Substitutions in a nanobody against the Bantamvirus tail terminator

The target is the tail terminator protein of Bantamvirus, or possibly one domain of it. The binding site spans a helical face, neighboring strands and several loops, with both nonpolar and acidic side chains.

Target sequence: MSETTRARSDRRLEFLSSLLVTGVAAANYWAVDIDEVTVDHGEHGIVYLSVTLGPLEPCDFEPKAITLGDIEGALNLVKLGEIEFFNPGYRREPTAARMKLLDETDGWDSDYDAWDADCILQIAMFGEIAYG

Starting nanobody (VHH) sequence: QVQLVETGGGLVQAGGSLRLSCAASGNISSIVIMGWFRQAPGKQRELVAAILNRGATQYADSVKGRFTISRDNTKGSVYLQMNSLKPEDTAVYYCAAVQAGGPSLRFAYWGRGTQVTVSS

Backbone model:
């Protein structure tokens, strides 16, 4: 497994980066972006490999770098039914079925929104939805 | 739809400064990244600077320490302060934006560009 450092496909890498950044943009009510690791991805722009998030309110949580692997882990938790949503029906939720389709198609056959990405980011950060 | 309009280009002597502005209008609440690209004659278009909607910034190595990107969160405007300008900075500068929720971070919206010319 240590030799599985072969890069994700470009399509996979771009999708996970887009999901991460969409979540960070949606998370302005609970987090601040304090550092980023990126790579230049040819003529199509920048791929974000990680974003370090800190709290808006001092000491709410320790800053943590969220990687693309953490995003994959969060997607897996939702797909396995491991995540509890407190207000079903109040907003369209990132249900297991929806997240499976999103993950299997690298975002190409899905209509996820900023709320979905925020939820995935929180799960990556905390293992649960802690805000909103 | 998002519309981007650049201003602030012009002619300046080497060592001088210019400030570019980009006004965004339309559905700007979904924009996650704004940035500046440039294209010199005979060269490929290149990213100069980008800013996430929350203030995190990225710069091309060739402009680090000289250029500063910033954003007015209330107006959806983005700025590029260009100091210590060199003839090599001569190019058309384009404002560009990325919307949330796609399968990649693609700059889908582009301004018409503004010419920056640095004379020796």
């Amino acid at each position: 497994m240590s030799e599985t450092t072969r890069a994700r496909s470009d399509r996979r890498l771009e999708f996970l980066s887009s999901l991460l950044v969409t979540g960070v943009a949606a998370a302005n009510y609970w987090a601040v972006d304090i550092d980023e690791v990126t790579v230049d991805h040819g003529e199509h722009g920048i791929v974000y490999l990680s974003v370090t998030l800190g709290p808006l309110e001092p000491c709410d949580f320790e800053p943590k770098a969220i990687t693309l692997g953490d995003i994959e882990g969060a997607l897996n938790l939702v797909k396995l039914g491991e995540i509890e949503f407190f207000n079903p029906g109040y907003r369209r939720e990132p249900t297991a079925a929806r997240m499976k389709l999103l993950d299997e198609t690298d975002g190409w056959d899905s209509d996820y929104d900023a709320w979905d990405a925020d939820c995935i980011l929180q799960i990556a950060m905390f293992g649960e939805i802690a805000y909103g | 739809q998002v519309q981007l309009v650049e201003t602030g280009g012009g002619l300046v002597q080497a060592g001088g400064s210019l400030r570019l502005s980009c006004a965004a209008s339309g559905n700007i609440s979904s924009i996650v990244i704004m940035g500046w690209f440039r294209q010199a004659p005979g060269k490929q278009r290149e990213l100069v600077a980008a800013i996430l909607n929350r203030g995190a910034t990225q710069y091309a190595d060739s402009v680090k320490g000289r250029f500063t990107i910033s954003r007015d969160n209330t107006k959806g405007s983005v700025y590029l302060q260009m100091n210590s300008l060199k003839p090599e900075d001569t190019a058309v500068y384009y404002c560009a934006a990325v919307q949330a929720g796609g399968p990649s971070l693609r700059f889908a919206y582009w301004g018409r560009g503004t010419q920056v010319t640095v004379s020796s």

Residues are numbered sequentially along each chain, without an antibody numbering scheme. All structures and binding effects come from evaluating computer models, not from measurement. Substitutions are always in the binder, and each mutant is built on and compared with the current lead, initially the starting design.

Mutant 1. The substitutions are L to K at position 52 and G to F at position 102. In CDR2, L52 rests against target Y48, while in CDR3 the G102 backbone hydrogen-bonds to target S18 and Y112. The mutant ranks lower, and no reliable complex emerges. A charge at a nonpolar contact or a large ring close to the target could each be responsible.

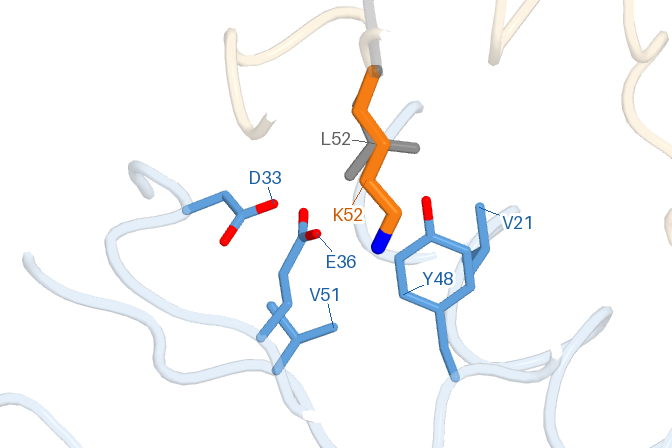
L to K at position 52 near target V21, D33, Y48 and V51, with the old side chain gray, the new one orange and target residues blue. Only one of the repeated predictions is pictured each time, with dashes for its possible hydrogen bonds; a bond that most other predictions lack is treated as absent in the text.

Mutant 2. CDR1 receives I to F at position 33, where isoleucine contacts target V21 and Y48. The calculation disfavors the change and cannot place the binder with confidence. Both side chains are hydrophobic, so the difficulty is probably the size or shape of the ring.

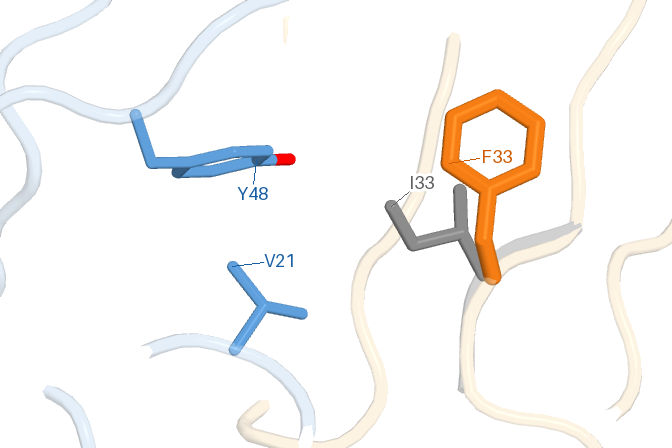
I to F at position 33, with target V21 and Y48.

Mutant 3. This combines L to A at position 52, P to Y at position 103 and L to F at position 105. L52 touches target Y48. P103 lies against target G107 and W108 and shares a backbone hydrogen bond with F15, while L105 meets target S17, S18, V21 and Y48. The mutant is predicted to bind worse, with an uncertain pose. Lost packing at 52 and crowding in CDR3 are both plausible.

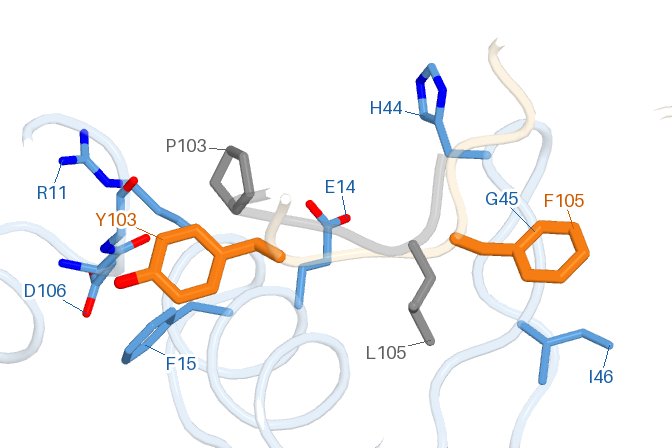
L to F at position 105 and P to Y at position 103, near target E14, F15, I46 and G107.

Mutant 4. I to F at position 33 is joined by N to Q at position 53 and S to L at position 104. I33 contacts target V21 and Y48, N53 grazes target A25, and S104 sits against target E14. The combination comes out behind in the prediction and has no dependable pose. Since F33 is disfavored alone, this says little about the other substitutions.

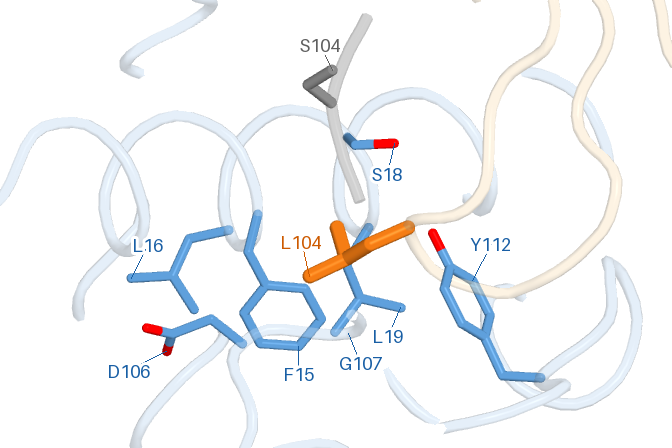
S to L at position 104, near target F15, S18, L19 and Y112.

Mutant 5. The substitution is R to N at position 54 in CDR2. The arginine hydrogen-bonds to the backbone of target V24, A27 and A31 and leans on N28. The ranking is essentially unchanged, and the current lead stays. Asparagine only brushes target V24, N28 and D33, suggesting that the arginine's hydrogen bonds bring little net benefit, perhaps because they merely replace bonds to water.

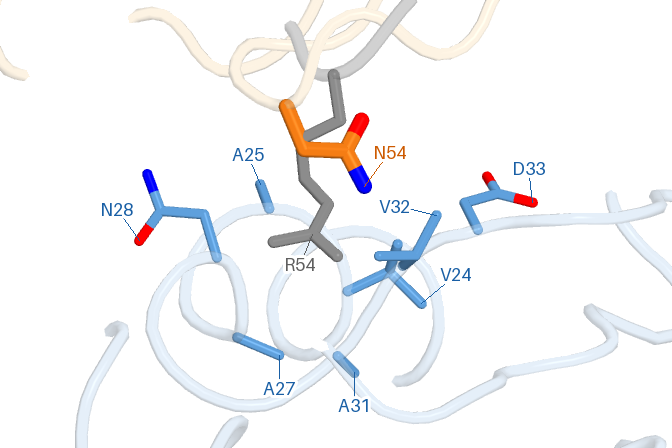
R to N at position 54, with target V24, A27, N28, A31 and D33.

Mutant 6. P to L at position 103 alters the residue that lies on target G107 and W108 and bonds to the F15 backbone. This mutant ranks lower, and its placement is unresolved. Proline restricts the backbone and may hold CDR3 in a suitable shape, which neither leucine nor the earlier tyrosine would enforce.

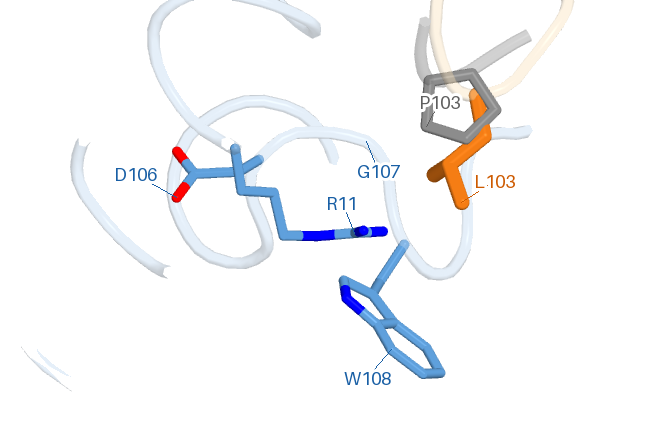
P to L at position 103, with target R11, D106, G107 and W108.

Mutant 7. A to R at position 56 is paired with G to T at position 101. A56 lightly touches target D33 and E36, and the G101 backbone hydrogen-bonds to target T22. The pair is disfavored by the calculation, which finds no convincing pose. Arginine might seem suited to these acidic neighbors, but the result lends that idea no support and does not separate the substitutions.

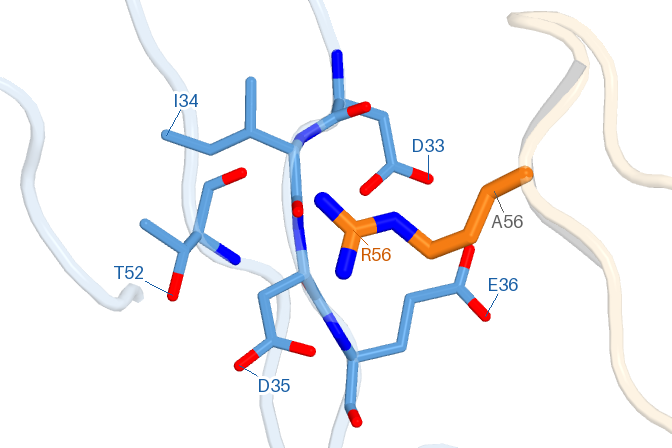
A to R at position 56, near target D33, I34, D35 and E36.

Mutant 8. The substitutions are Q to V at position 58, G to Y at position 101 and L to R at position 105. Q58 hydrogen-bonds to target E36 and T38 and touches I46, G101 bonds to target T22, and L105 contacts target S17, S18, V21 and Y48. The mutant is predicted to bind more weakly, without a trustworthy pose. Putting a charge in leucine's largely nonpolar surroundings is one possible cause.

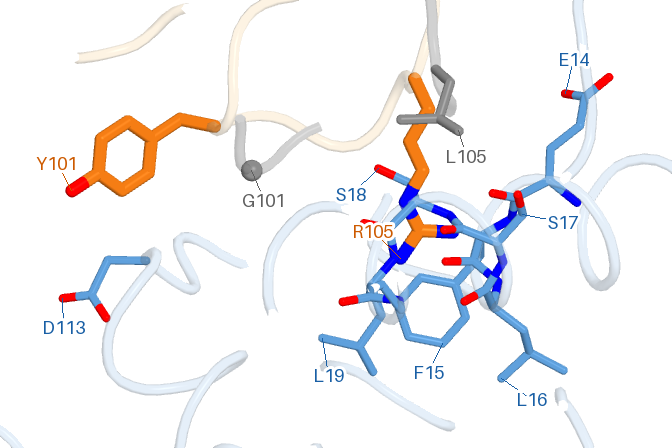
L to R at position 105 and G to Y at position 101, near target E14, S17, S18 and D113.

Mutant 9. G to H at position 102 adds a side chain where the backbone bonds to target S18 and Y112. It comes out behind in the prediction, and the model of the complex is unreliable. Together with the phenylalanine in mutant 1, this suggests that a ring fits poorly here.

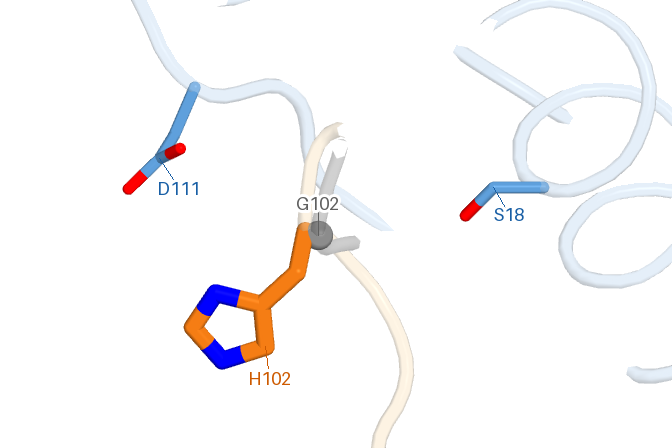
G to H at position 102, with target S18 and D111.

Mutant 10. R to Y at position 54 replaces the arginine that bonds to the backbone of target V24, A27 and A31. The mutant ranks higher and becomes the current lead. Tyrosine lies against target V24, A25 and D33. Since asparagine's light contact made no difference, the gain probably comes from a broad ring covering this partly nonpolar patch.

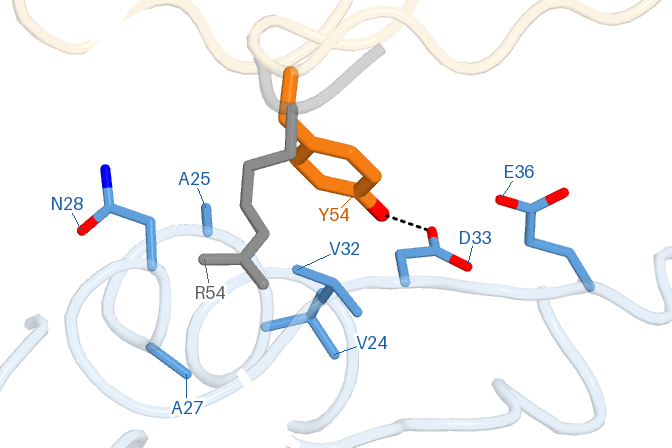
R to Y at position 54, with target V24, A25, N28 and D33.

Mutant 11. This carries G to S at position 55, G to Y at position 101 and G to V at position 102. G55 has no persistent target contact, whereas the G101 backbone bonds to target T22 and that of G102 to target S18 and Y112. The mutant is predicted to bind far better, and all three substitutions are carried forward. S55 hydrogen-bonds to target D33 and E36 and touches I34. Y101 spreads over target T22, Y112, D113 and A114, bonding to the A114 backbone. V102 keeps the bond to target S18, while binder L47 loses contact with target I46. Added contact surface and stiffer loops may both help, though no substitution can be credited alone. Y101 was also in mutant 8, so its companions evidently matter.

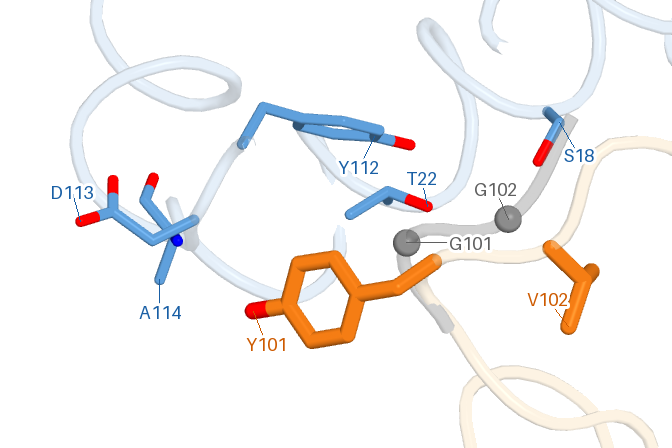
G to Y at position 101 and G to V at position 102, with target S18, T22, Y112, D113 and A114.

Mutant 12. The substitutions are N to L at position 53, Y to H at position 101 and L to T at position 105. N53 skims target V24, A25, N28 and D33, and Y101 covers target T22 and Y112 to A114. L105 contacts target S17, S18, V21 and Y48 and bonds to the I46 backbone. The mutant ranks far lower. L53 touches target A25, H101 retains target T22 and A114 but not Y112 or D113, and T105 shifts to target E14 and V47. Binder S104 also loses target E14. Reduced packing by the smaller CDR3 side chains is a likely explanation.

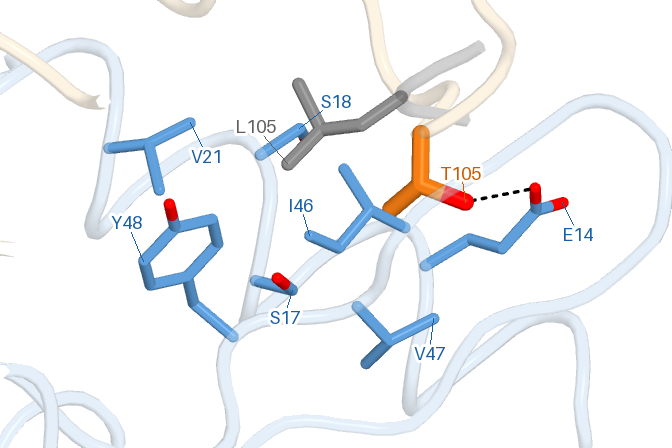
L to T at position 105, with target E14, S18, V21, V47 and Y48.

Mutant 13. N to L at position 53 now accompanies Q to H at position 58. N53 has only glancing contacts, and in the current lead Q58 hydrogen-bonds to target T38 and D40. The calculation favors this mutant, which becomes the current lead. L53 remains peripheral, while H58 rests on target V39. Binder L47, L52 and P103 gain contacts with target H41, V21 and G107, respectively, and binder L105 loses target Y48. The benefit may reflect a resettling of the interface, which cannot be assigned to either substitution.

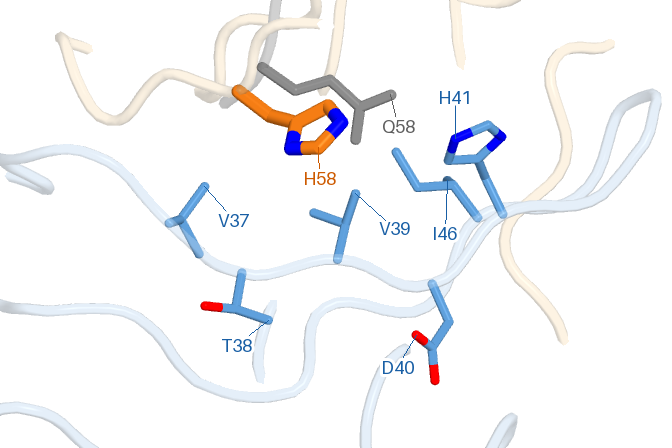
Q to H at position 58, with target T38, V39, D40 and H41.

Mutant 14. A to S at position 100 is combined with L to R at position 105. A100 touches target T22, and L105 contacts target S18, V21 and I46, with a backbone bond to I46. The mutant comes out far behind in the prediction. The S100 backbone bonds to target S18 and T22, and R105 moves to target D10 and E14, forming a salt bridge with D10. Binder Y101 loses target Y112 and D113 and its bond to T22. The new polar contacts apparently cannot offset the lost packing.

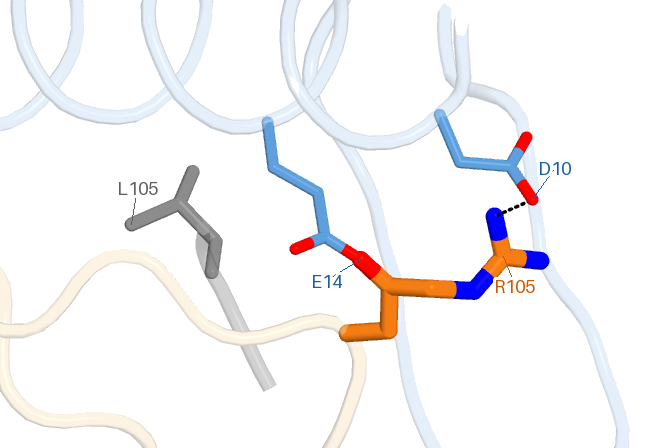
L to R at position 105, with target D10 and E14.

Mutant 15. The substitutions are S to D at position 55, A to R at position 56 and L to Y at position 105. S55 and the A56 backbone hydrogen-bond to target D33, A56 also touches target I34, and L105 sits against target S18, V21 and I46. Predicted binding is far weaker, and no credible pose is found. Aspartate could repel target D33, and either larger side chain could crowd the interface.

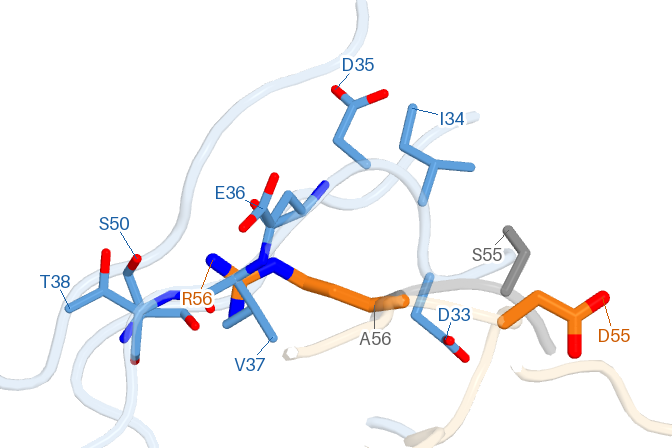
A to R at position 56 and S to D at position 55, near target D33, I34, D35 and E36.

Mutant 16. Y to F at position 101 is paired with R to Y at position 106. Y101 covers target T22, Y112, D113 and A114, while R106 just reaches target H44 and G45. The mutant ranks about level with the current lead and is not adopted. F101 keeps the same contacts, suggesting that the ring matters more than the hydroxyl. Y106 touches and hydrogen-bonds to target H44 without evident net gain.

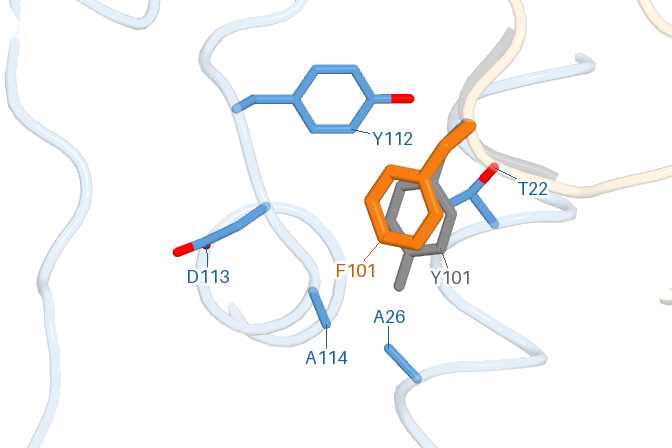
Y to F at position 101, with target T22, Y112, D113 and A114.

The best design is mutant 13, which ranks far above the start and has a confidently modelled interface. It carries L53, Y54, S55, H58, Y101 and V102.

Final sequence: QVQLVETGGGLVQAGGSLRLSCAASGNISSIVIMGWFRQAPGKQRELVAAILLYSATHYADSVKGRFTISRDNTKGSVYLQMNSLKPEDTAVYYCAAVQAYVPSLRFAYWGRGTQVTVSS

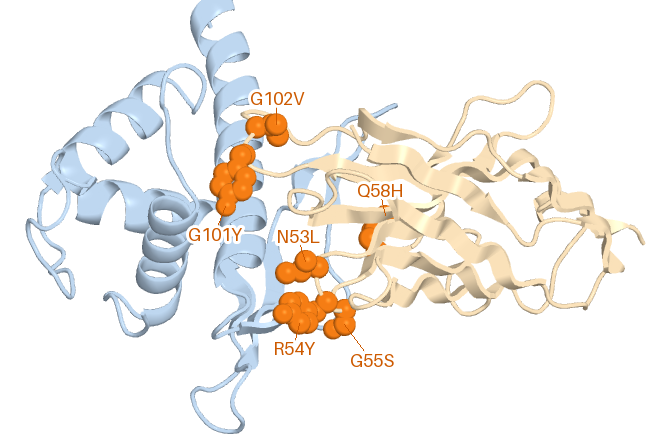
The final complex, with the target pale blue, the binder pale orange and side chains that differ from the start as orange spheres.

The predictions favor a binder that covers the surface around target V21 with aliphatic side chains: I33, L52 and L105. Every mutant altering one of these ranks lower, although only position 33 is changed alone. In CDR2, they favor tyrosine at 54 and small residues at 55 and 56, where the backbone bonds to target D33. Binder T57 extends this pairing to the backbone of target D35 and V37, and H58 lies on target V39. In CDR3, the preferred arrangement has tyrosine or phenylalanine at 101 over target T22 and Y112 to A114, a compact residue such as valine at 102, and proline at 103 against target G107 and W108.

The calculations argue against rings at binder positions 33 and 102 and against replacing P103. Less directly, they disfavor charges at 52, 55, 56 and 105. Although the target offers many acidic residues, trading close packing for a salt bridge is not predicted to pay.